The target is a barnase inhibitor from Cytophagales: MANFRVVQSDSDLKRYADFRIARIDGQKAQTFKAFYELIARELKFPDYFEFNLESLDELLNDLDWLENDKIALYITHSDAFLSQEKSETKKAELLTILDVAAEDWKWVDEEEEGITPRELVILFQPGDAFMALLDKEEFAYDPIV

The starting design is a 92-residue minibinder: DDEEEKEEQIEELLEMMLRYLAKVVNRLLRRAAKRFRKIFEEFEENGGEDGGDELSEKIERLFRNVAKRIFRLPEFLFDHYFRKVKKVLENQ

Predicted complex (target, then binder):
């Protein structure tokens, strides 16, 4: 199942009842800065977060300050998400960071690495613009089943 | 010409993939170094005696795990960027 998952109905969210859900309201995350502020609050990022893509990448692959084993980034109003940003390349870089972090966590072996295994998924409300971006940049996504 | 534009796009995609792959591999190597150091510290805390076979087993498992991770994640990245390359080649 893909790391990006489209929420088609409220009942789909019941599948994630044991997840920490970081709610990323696209209407409040129309710029990268607003997104960084929002995800930092929702996931309790430490004070050394630098509010850029490189720091985001490091923290999503760390997660040591969180007690939750299961984390979902839930993007609502997905058509508004980063809608004030013009750089498709930078948006694609953000999406790559999310996709790769979610994928890499699947392969962590606690015994051999001394790292708490995590599950990271990206949920999103359907939206034509957001889904067109995923399609254009070749990110896989699936309905929640 | 169109072939030159496609070549430039593919070169950019390859560079982006290789740069991100390098970041991922570097992270995995940093984690392995931390784990190796912890294994060695535990060996020293036990006086360093009679634990040599156990130390060797832990180090071997560490290397096998690193190799496993280096194979899996690069394959994921390659699959993604190859889909992008195919799209460039199939585009007008």
């Amino acid at each position: 199942m893909a790391n990006f998952r489209v929420v088609q109905s409220d009942s789909d969210l019941k599948r994630y009842a044991d997840f920490r859900i970081a709610r990323i309201d696209g209407q409040k995350a129309q710029t990268f800065k607003a997104f960084y502020e929002l995800i930092a609050r929702e996931l309790k990022f430490p004070d050394y977060f630098e509010f850029n893509l490189e720091s985001l990448d490091e923290l999503l692959n760390d997660l040591d300050w969180l007690e939750n084993d299961k984390i979902a980034l839930y993007i609502t109003h997905s058509d508004a998400f980063l809608s004030q940003e013009k750089s498709e390349t930078k948006k694609a870089e953000l999406l790559t960071i999310l996709d790769v972090a979610a994928e890499d966590w699947k392969w962590v072996d606690e015994e051999e690495e001394g790292i708490t295994p995590r599950e990271l998924v990206i949920l999103f409300q359907p939206g034509d613009a957001f889904m067109a971006l995923l399609d254009k940049e070749e990110f896989a996504y699936d309905p929640i089943v | 010409d169109d072939e030159e534009e496609k070549e430039e796009q593919i070169e950019e995609l390859l560079e982006m993939m290789l740069r991100y792959l390098a970041k991922v591999v570097n992270r995995l190597l940093r984690r392995a170094a931390k784990r190796f150091r912890k294994i060695f510290e535990e060996f020293e805390e036990n006086g360093g005696e009679d634990g040599g076979d156990e130390l060797s087993e832990k180090i071997e498992r560490l290397f096998r795990n690193v190799a496993k991770r280096i194979f899996r994640l690069p394959e994921f990245l390659f699959d993604h960027y190859f889909r992008k390359v195919k799209k460039v080649l199939e585009n007008q």

The binder lays two helices across an acidic face of the target. The site includes the target's helical stretches around Asp57 and Val100, an acidic loop around Glu112, and the tail around Glu138. Every structure and binding effect described here is a computational prediction, not a measurement.

Problem: The binder's Arg72 rests on the target's Trp107, and Arg83 hydrogen-bonds to the target's Glu138 backbone. With tyrosine in place of Arg72 and asparagine in place of Arg83, is binding predicted to be stronger?

Solution: No, it appears much weaker. Both newcomers touch the same partners, but the hydrogen bond is gone. Giving up two positive charges on an acidic surface probably hurts.

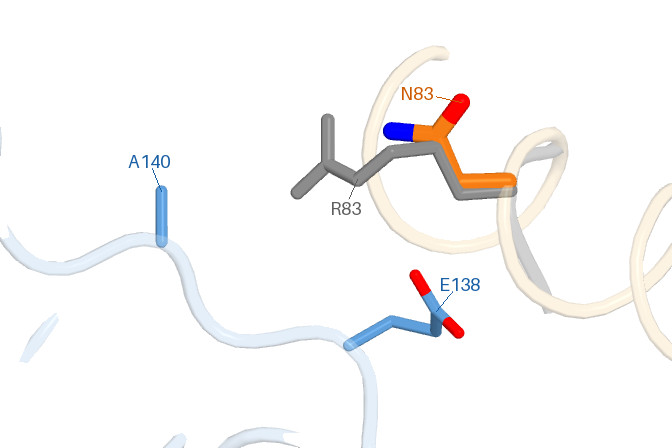
Asparagine in place of Arg83 near the target's Glu138 and Ala140, with the old side chain gray, the new one orange and target residues blue. These views use one predicted model apiece and draw its polar contacts as dashes; the text counts only contacts that most of the models share.

Problem: Arg31 and Arg69 both form salt bridges to the target's Asp104, and Arg69 also pairs with Glu113. Does glutamine in place of Arg31, with tyrosine in place of Arg69, improve predicted binding?

Solution: No, it makes it worse. Tyr69 finds hydrogen bonds to the target's Trp107, Val108 and Glu112, but these apparently cannot repay the lost salt bridges.

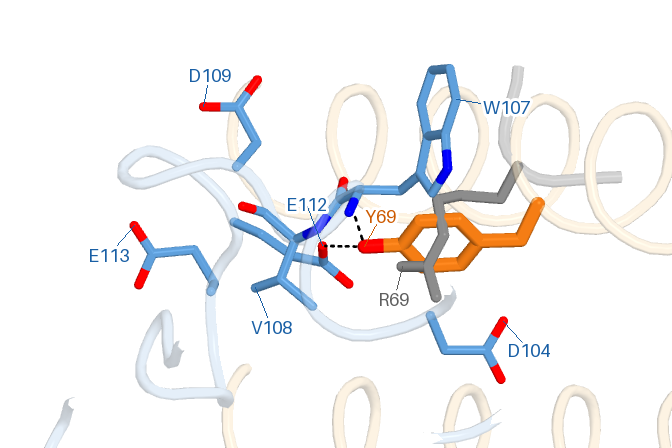
Tyrosine in place of Arg69, with the target's Asp104, Trp107, Glu112 and Glu113.

Problem: Leu62 grazes the target's Glu112, and Leu77 sits against its Val100. Does aspartate in place of Leu62, with isoleucine in place of Leu77, reduce predicted affinity?

Solution: Yes, it does. Ile77 hardly reaches Val100, and Asp62 brings negative charge near the target's Glu112 and Glu113. Either could be responsible.

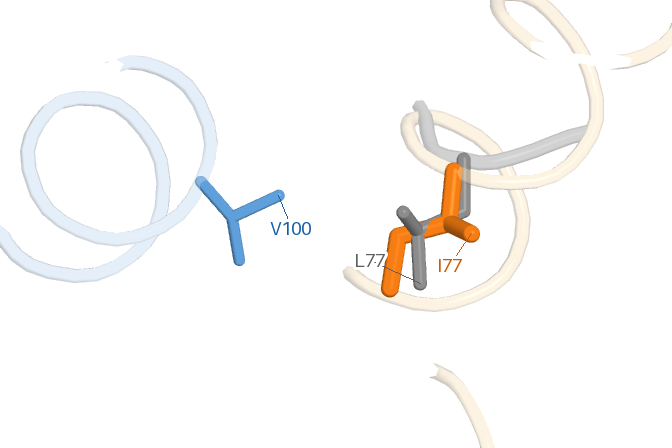
Isoleucine in place of Leu77, with the target's Val100.

Problem: Tyr20 covers the target's Thr96, Ile97 and Val100 and hydrogen-bonds to Asp57, while Asn65 touches its Glu112 and Glu113. Is a variant with histidine in place of Tyr20 and arginine in place of Asn65 predicted to bind more strongly?

Solution: No, it appears to bind far more weakly. Arg65 gains a salt bridge to Glu113, but His20 keeps only Thr96. Uncovering the hydrophobic patch may outweigh the new charge pair.

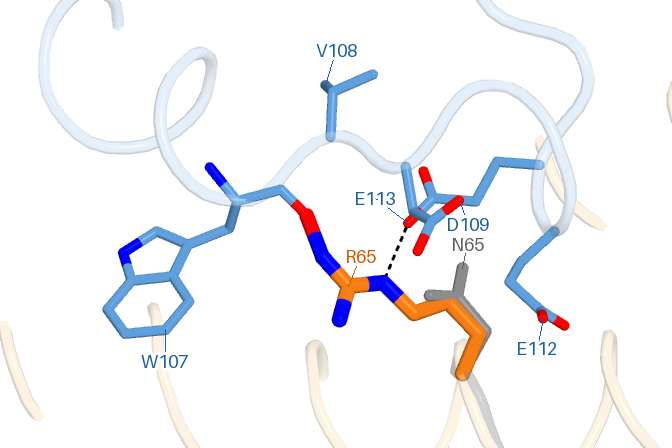
Arginine in place of Asn65, with the target's Trp107, Asp109, Glu112 and Glu113.

Problem: Tyr20 lies on that same patch, and Arg31 contacts the target's Asp104 and the Asn61 backbone. Does leucine in place of Tyr20, with glutamine in place of Arg31, improve predicted binding?

Solution: Yes, and this becomes the best design so far. Leu20 holds Thr96 and Ile97, Gln31 keeps the backbone hydrogen bond, and the binder's Val24 now meets Val100. A compact hydrophobic side chain may let the helix settle better. Gln31 also appeared in a losing variant, so its effect may depend on its partner.

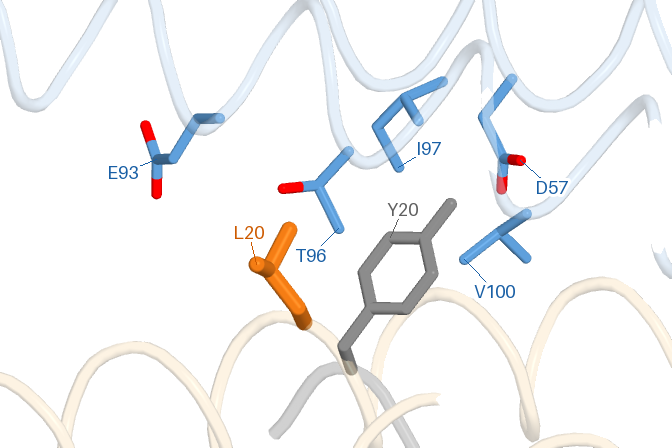
Leucine in place of Tyr20, with the target's Asp57, Thr96, Ile97 and Val100.

Problem: Gln31 hydrogen-bonds to the target's Asn61 backbone, and Phe76 spans its Asp99, Val100 and Glu103. Does glutamate in place of Gln31, with isoleucine in place of Phe76, reduce predicted affinity?

Solution: Yes, sharply. Glu31 loses the bond and adds negative charge, while Ile76 reaches only Glu103. Hydrophobicity without the ring's reach may be insufficient.

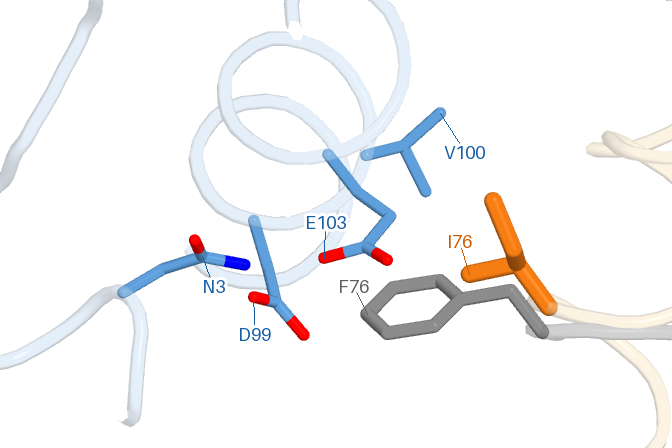
Isoleucine in place of Phe76, with the target's Asp99, Val100 and Glu103.

Problem: Arg27 forms salt bridges to the target's Asp57 and Asp104, and Asn65 now hydrogen-bonds to its Glu112 and Trp107 backbone. Is a variant with glycine in place of Arg27 and isoleucine in place of Asn65 predicted to bind more strongly?

Solution: No, it appears weaker. Gly27 scarcely touches the target, and Ile65 leans on the target's Glu112 and Ile115 without hydrogen bonds. The lost polar contacts probably matter, and glycine can also loosen a helix.

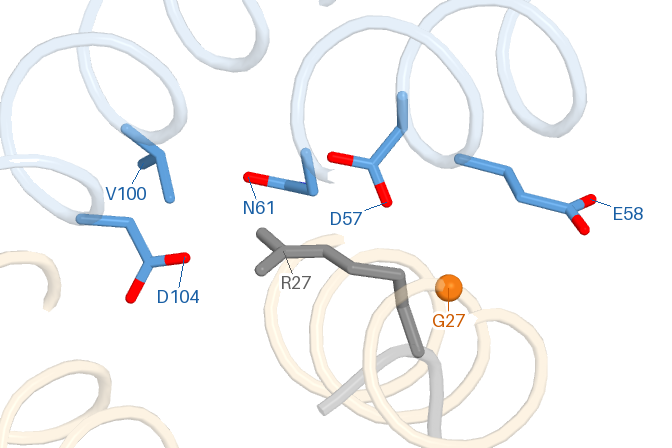
Glycine in place of Arg27, with the target's Asp57, Asn61 and Asp104.

Problem: Asp2 has no lasting contact with the target, and Met16 touches the target's Thr89. Does lysine in place of Asp2, with serine in place of Met16, improve predicted binding?

Solution: Yes, and both swaps carry forward. Ser16 hydrogen-bonds to the target's Glu93. Lys2 makes no steady contact either, but a more positive binder may suit this acidic target. The two contributions cannot be separated.

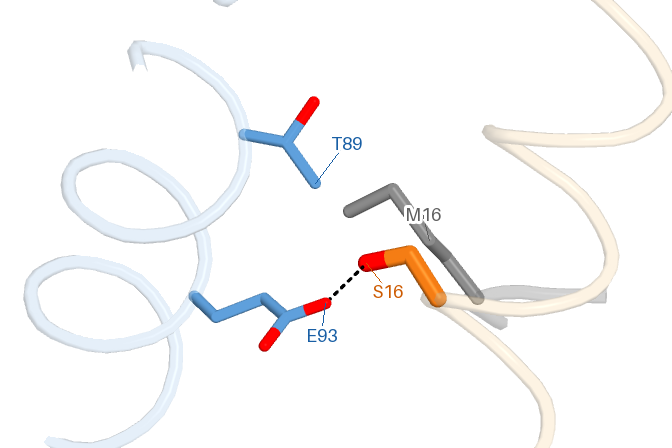
Serine in place of Met16, with the target's Thr89 and Glu93.

Problem: Arg19 pairs with the target's Glu93, and Phe76 covers its Val100 and neighboring acids. Does serine in place of Arg19, with arginine in place of Phe76, reduce predicted affinity?

Solution: Yes, greatly. Ser19 loses touch with the target. Arg76 forms salt bridges to the target's Asp99 and Glu103 but leaves Val100, suggesting that charge pairing may not replace the ring's packing.

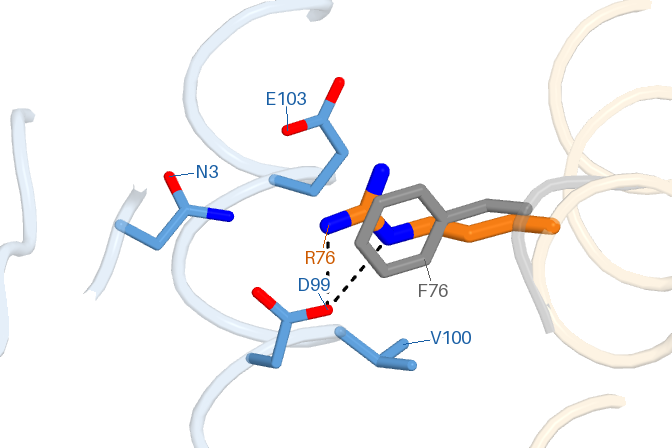
Arginine in place of Phe76, with the target's Asp99, Val100 and Glu103.

Problem: Arg27 bridges the target's Asp57 and Asp104, and Ile39 touches its Glu113. Is a variant with leucine in place of Arg27 and aspartate in place of Ile39 predicted to bind more strongly?

Solution: No, it appears far weaker. Leu27 still lies against the target's Asp57, Glu58 and Asn61 but cannot form salt bridges, so bulk alone seems inadequate. Asp39 loses contact and may be repelled by the acidic loop.

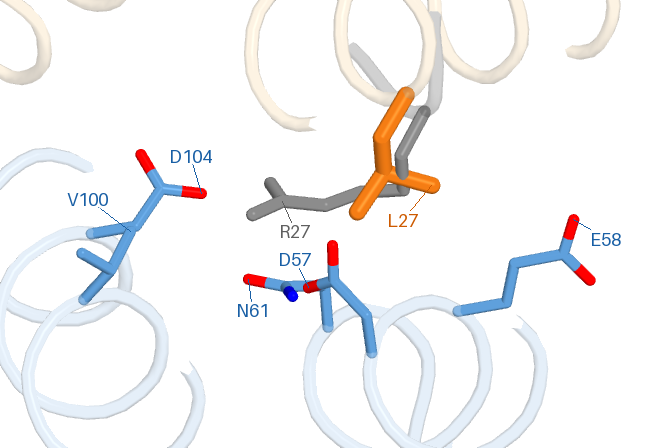
Leucine in place of Arg27, with the target's Asp57, Glu58, Asn61 and Asp104.

Problem: Phe76 lies over the target's Val100, while Lys87 pairs with its Glu138 and bonds to the Asp135 and Lys136 backbone. Does glutamine in place of Phe76, with arginine in place of Lys87, improve predicted binding?

Solution: No, it makes it much worse. Arg87 preserves those polar contacts, whereas Gln76 touches only the target's Glu103. Suspicion falls on losing the phenylalanine, although that swap never occurs alone.

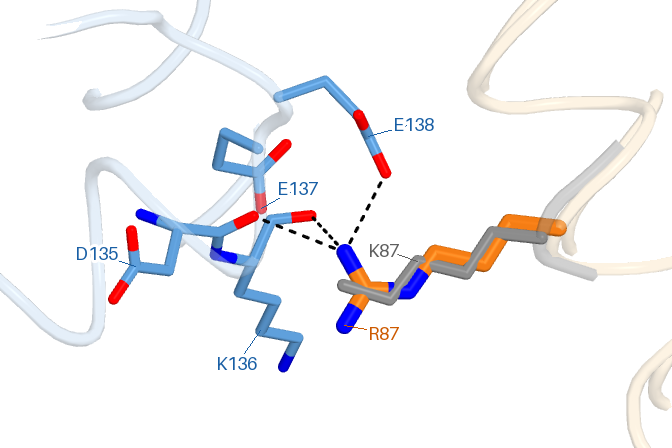
Arginine in place of Lys87, with the target's Asp135, Lys136 and Glu138.

Problem: Lys38 pairs with the target's Asp64, and Arg72 rests on its Trp107. Does arginine in place of Lys38, with methionine in place of Arg72, reduce predicted affinity?

Solution: No, it stays about the same, and neither swap is kept. Arg38 retains the salt bridge and adds a bond to the target's Gly114 backbone. Met72 still meets Trp107, so a long, flexible side chain may suffice there.

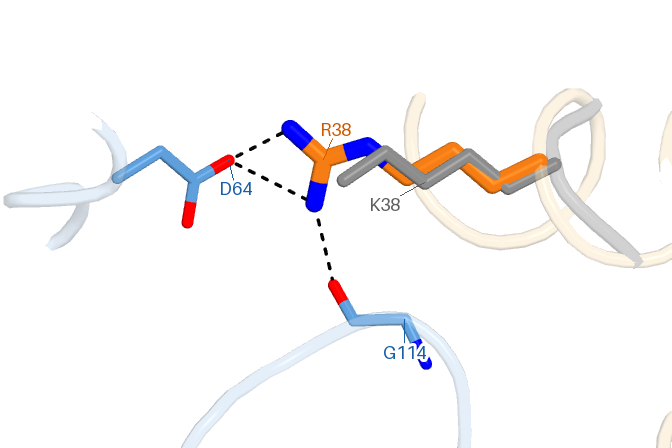
Arginine in place of Lys38, with the target's Asp64 and Gly114.

Problem: Gln31 bonds to the target's Asn61 backbone, and Arg69 contacts its Asp104 and Trp107. Is a variant with methionine in place of Gln31 and leucine in place of Arg69 predicted to bind more strongly?

Solution: No, it appears weaker. Met31 still touches Asn61 and Leu69 still touches Trp107, but the hydrogen bond and salt bridge vanish. Packing alone seems a poor substitute.

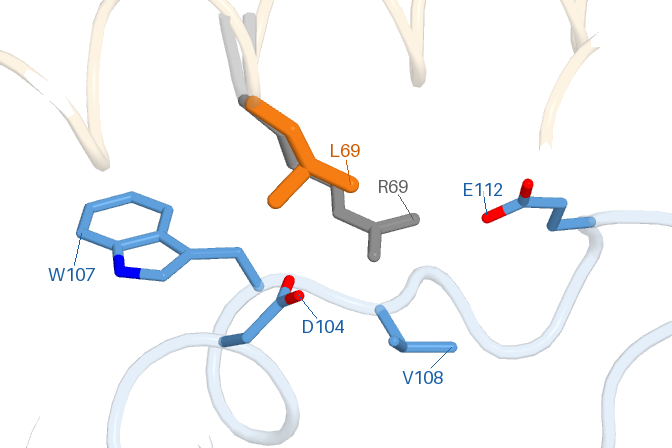
Leucine in place of Arg69, with the target's Asp104 and Trp107.

Problem: Lys23 lies against the target's Leu53 and Glu54, and Lys38 pairs with its Asp64. Does histidine in place of Lys23, with tryptophan in place of Lys38, improve predicted binding?

Solution: No, it's roughly neutral, and both lysines stay. His23 hydrogen-bonds to the target's Asp57 and Glu54 backbone, while Trp38 trades the salt bridge for contact with the target's Glu113 and Gly114. Gains and losses may cancel.

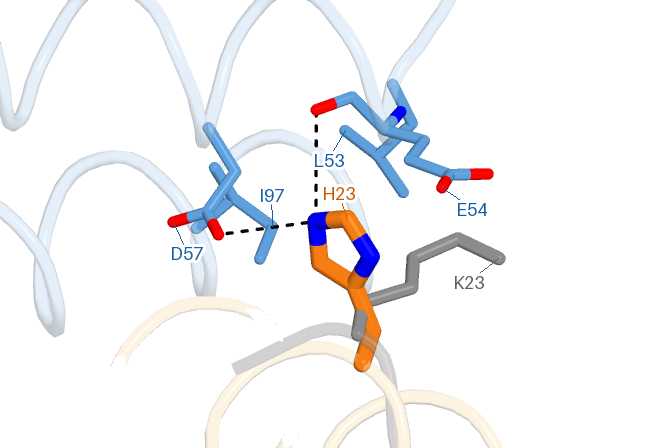
Histidine in place of Lys23, with the target's Leu53, Glu54 and Asp57.

Problem: Leu20 sits on the target's Glu93, Thr96 and Ile97, and Lys58 touches its Glu113. Does asparagine in place of Leu20, with glutamate in place of Lys58, reduce predicted affinity?

Solution: Yes, it does. Asn20 only brushes Thr96, and Glu58 puts like charge beside Glu113. Poorer packing and repulsion are both plausible causes.

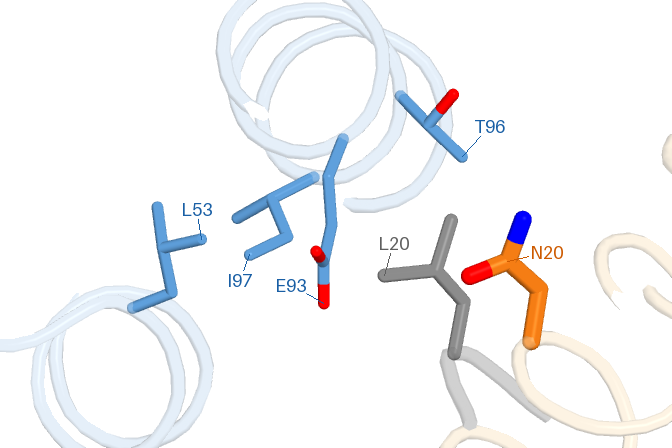
Asparagine in place of Leu20, with the target's Glu93, Thr96 and Ile97.

Problem: Lys23 touches the target's Leu53 and Glu54, and Leu73 touches its Asp104. Is a variant with leucine in place of Lys23 and methionine in place of Leu73 predicted to bind more strongly?

Solution: Yes, it appears stronger, and both swaps are kept. Leu23 adds contact with the target's Asp57, while Met73 extends across the target's Val100, Glu103 and Asp104. Broader packing probably helps, and the departing lysine had no salt bridge to lose.

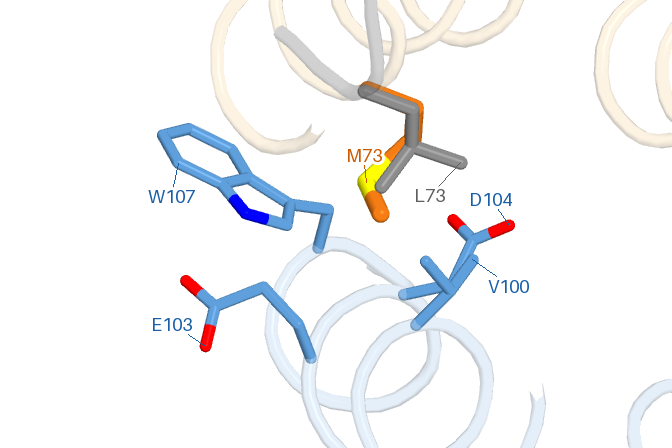
Methionine in place of Leu73, with the target's Val100, Glu103 and Asp104.

That variant is the best overall, carrying Lys2, Ser16, Leu20, Leu23, Gln31 and Met73. It is predicted to bind far better than the start, with a confidently modelled interface.

Its sequence is: DKEEEKEEQIEELLESMLRLLALVVNRLLRQAAKRFRKIFEEFEENGGEDGGDELSEKIERLFRNVAKRIFRMPEFLFDHYFRKVKKVLENQ

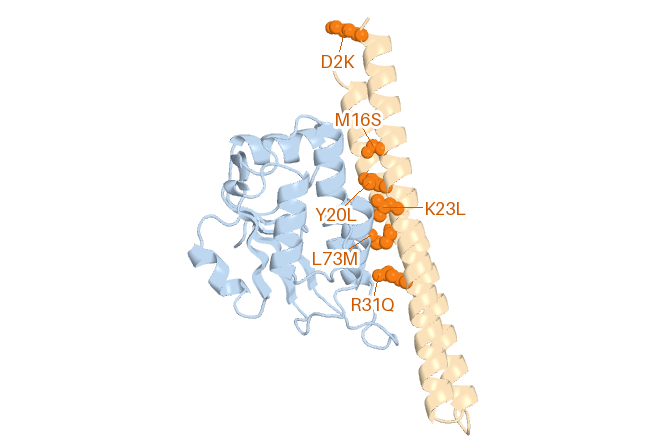
The final complex, with the target pale blue, the binder pale orange and side chains that differ from the start as orange spheres.

Because swaps came in pairs, lessons about single positions remain inferences. The predictions favor hydrophobic side chains over the target's Leu53, Ile97 and Val100, supplied by the binder's Leu20, Leu23, Val24, Met73 and especially the aromatic Phe76.

Around that core, they favor positive charges that reach the target's acids: Arg27 to Asp57 and Asp104, Arg69 to Asp104, and Arg19 to Glu93. The binder's Ser16, Gln31 and Asn65 supply hydrogen bonds, and its His80, Arg83, Lys84 and Lys87 hold the target's tail. Binder positions 38 and 72 seem to allow some variety.

The predictions disfavor new acidic side chains facing the target, polar replacements at binder position 20, losing the ring at 76, and trading the arginines at 27 or 69 for uncharged side chains.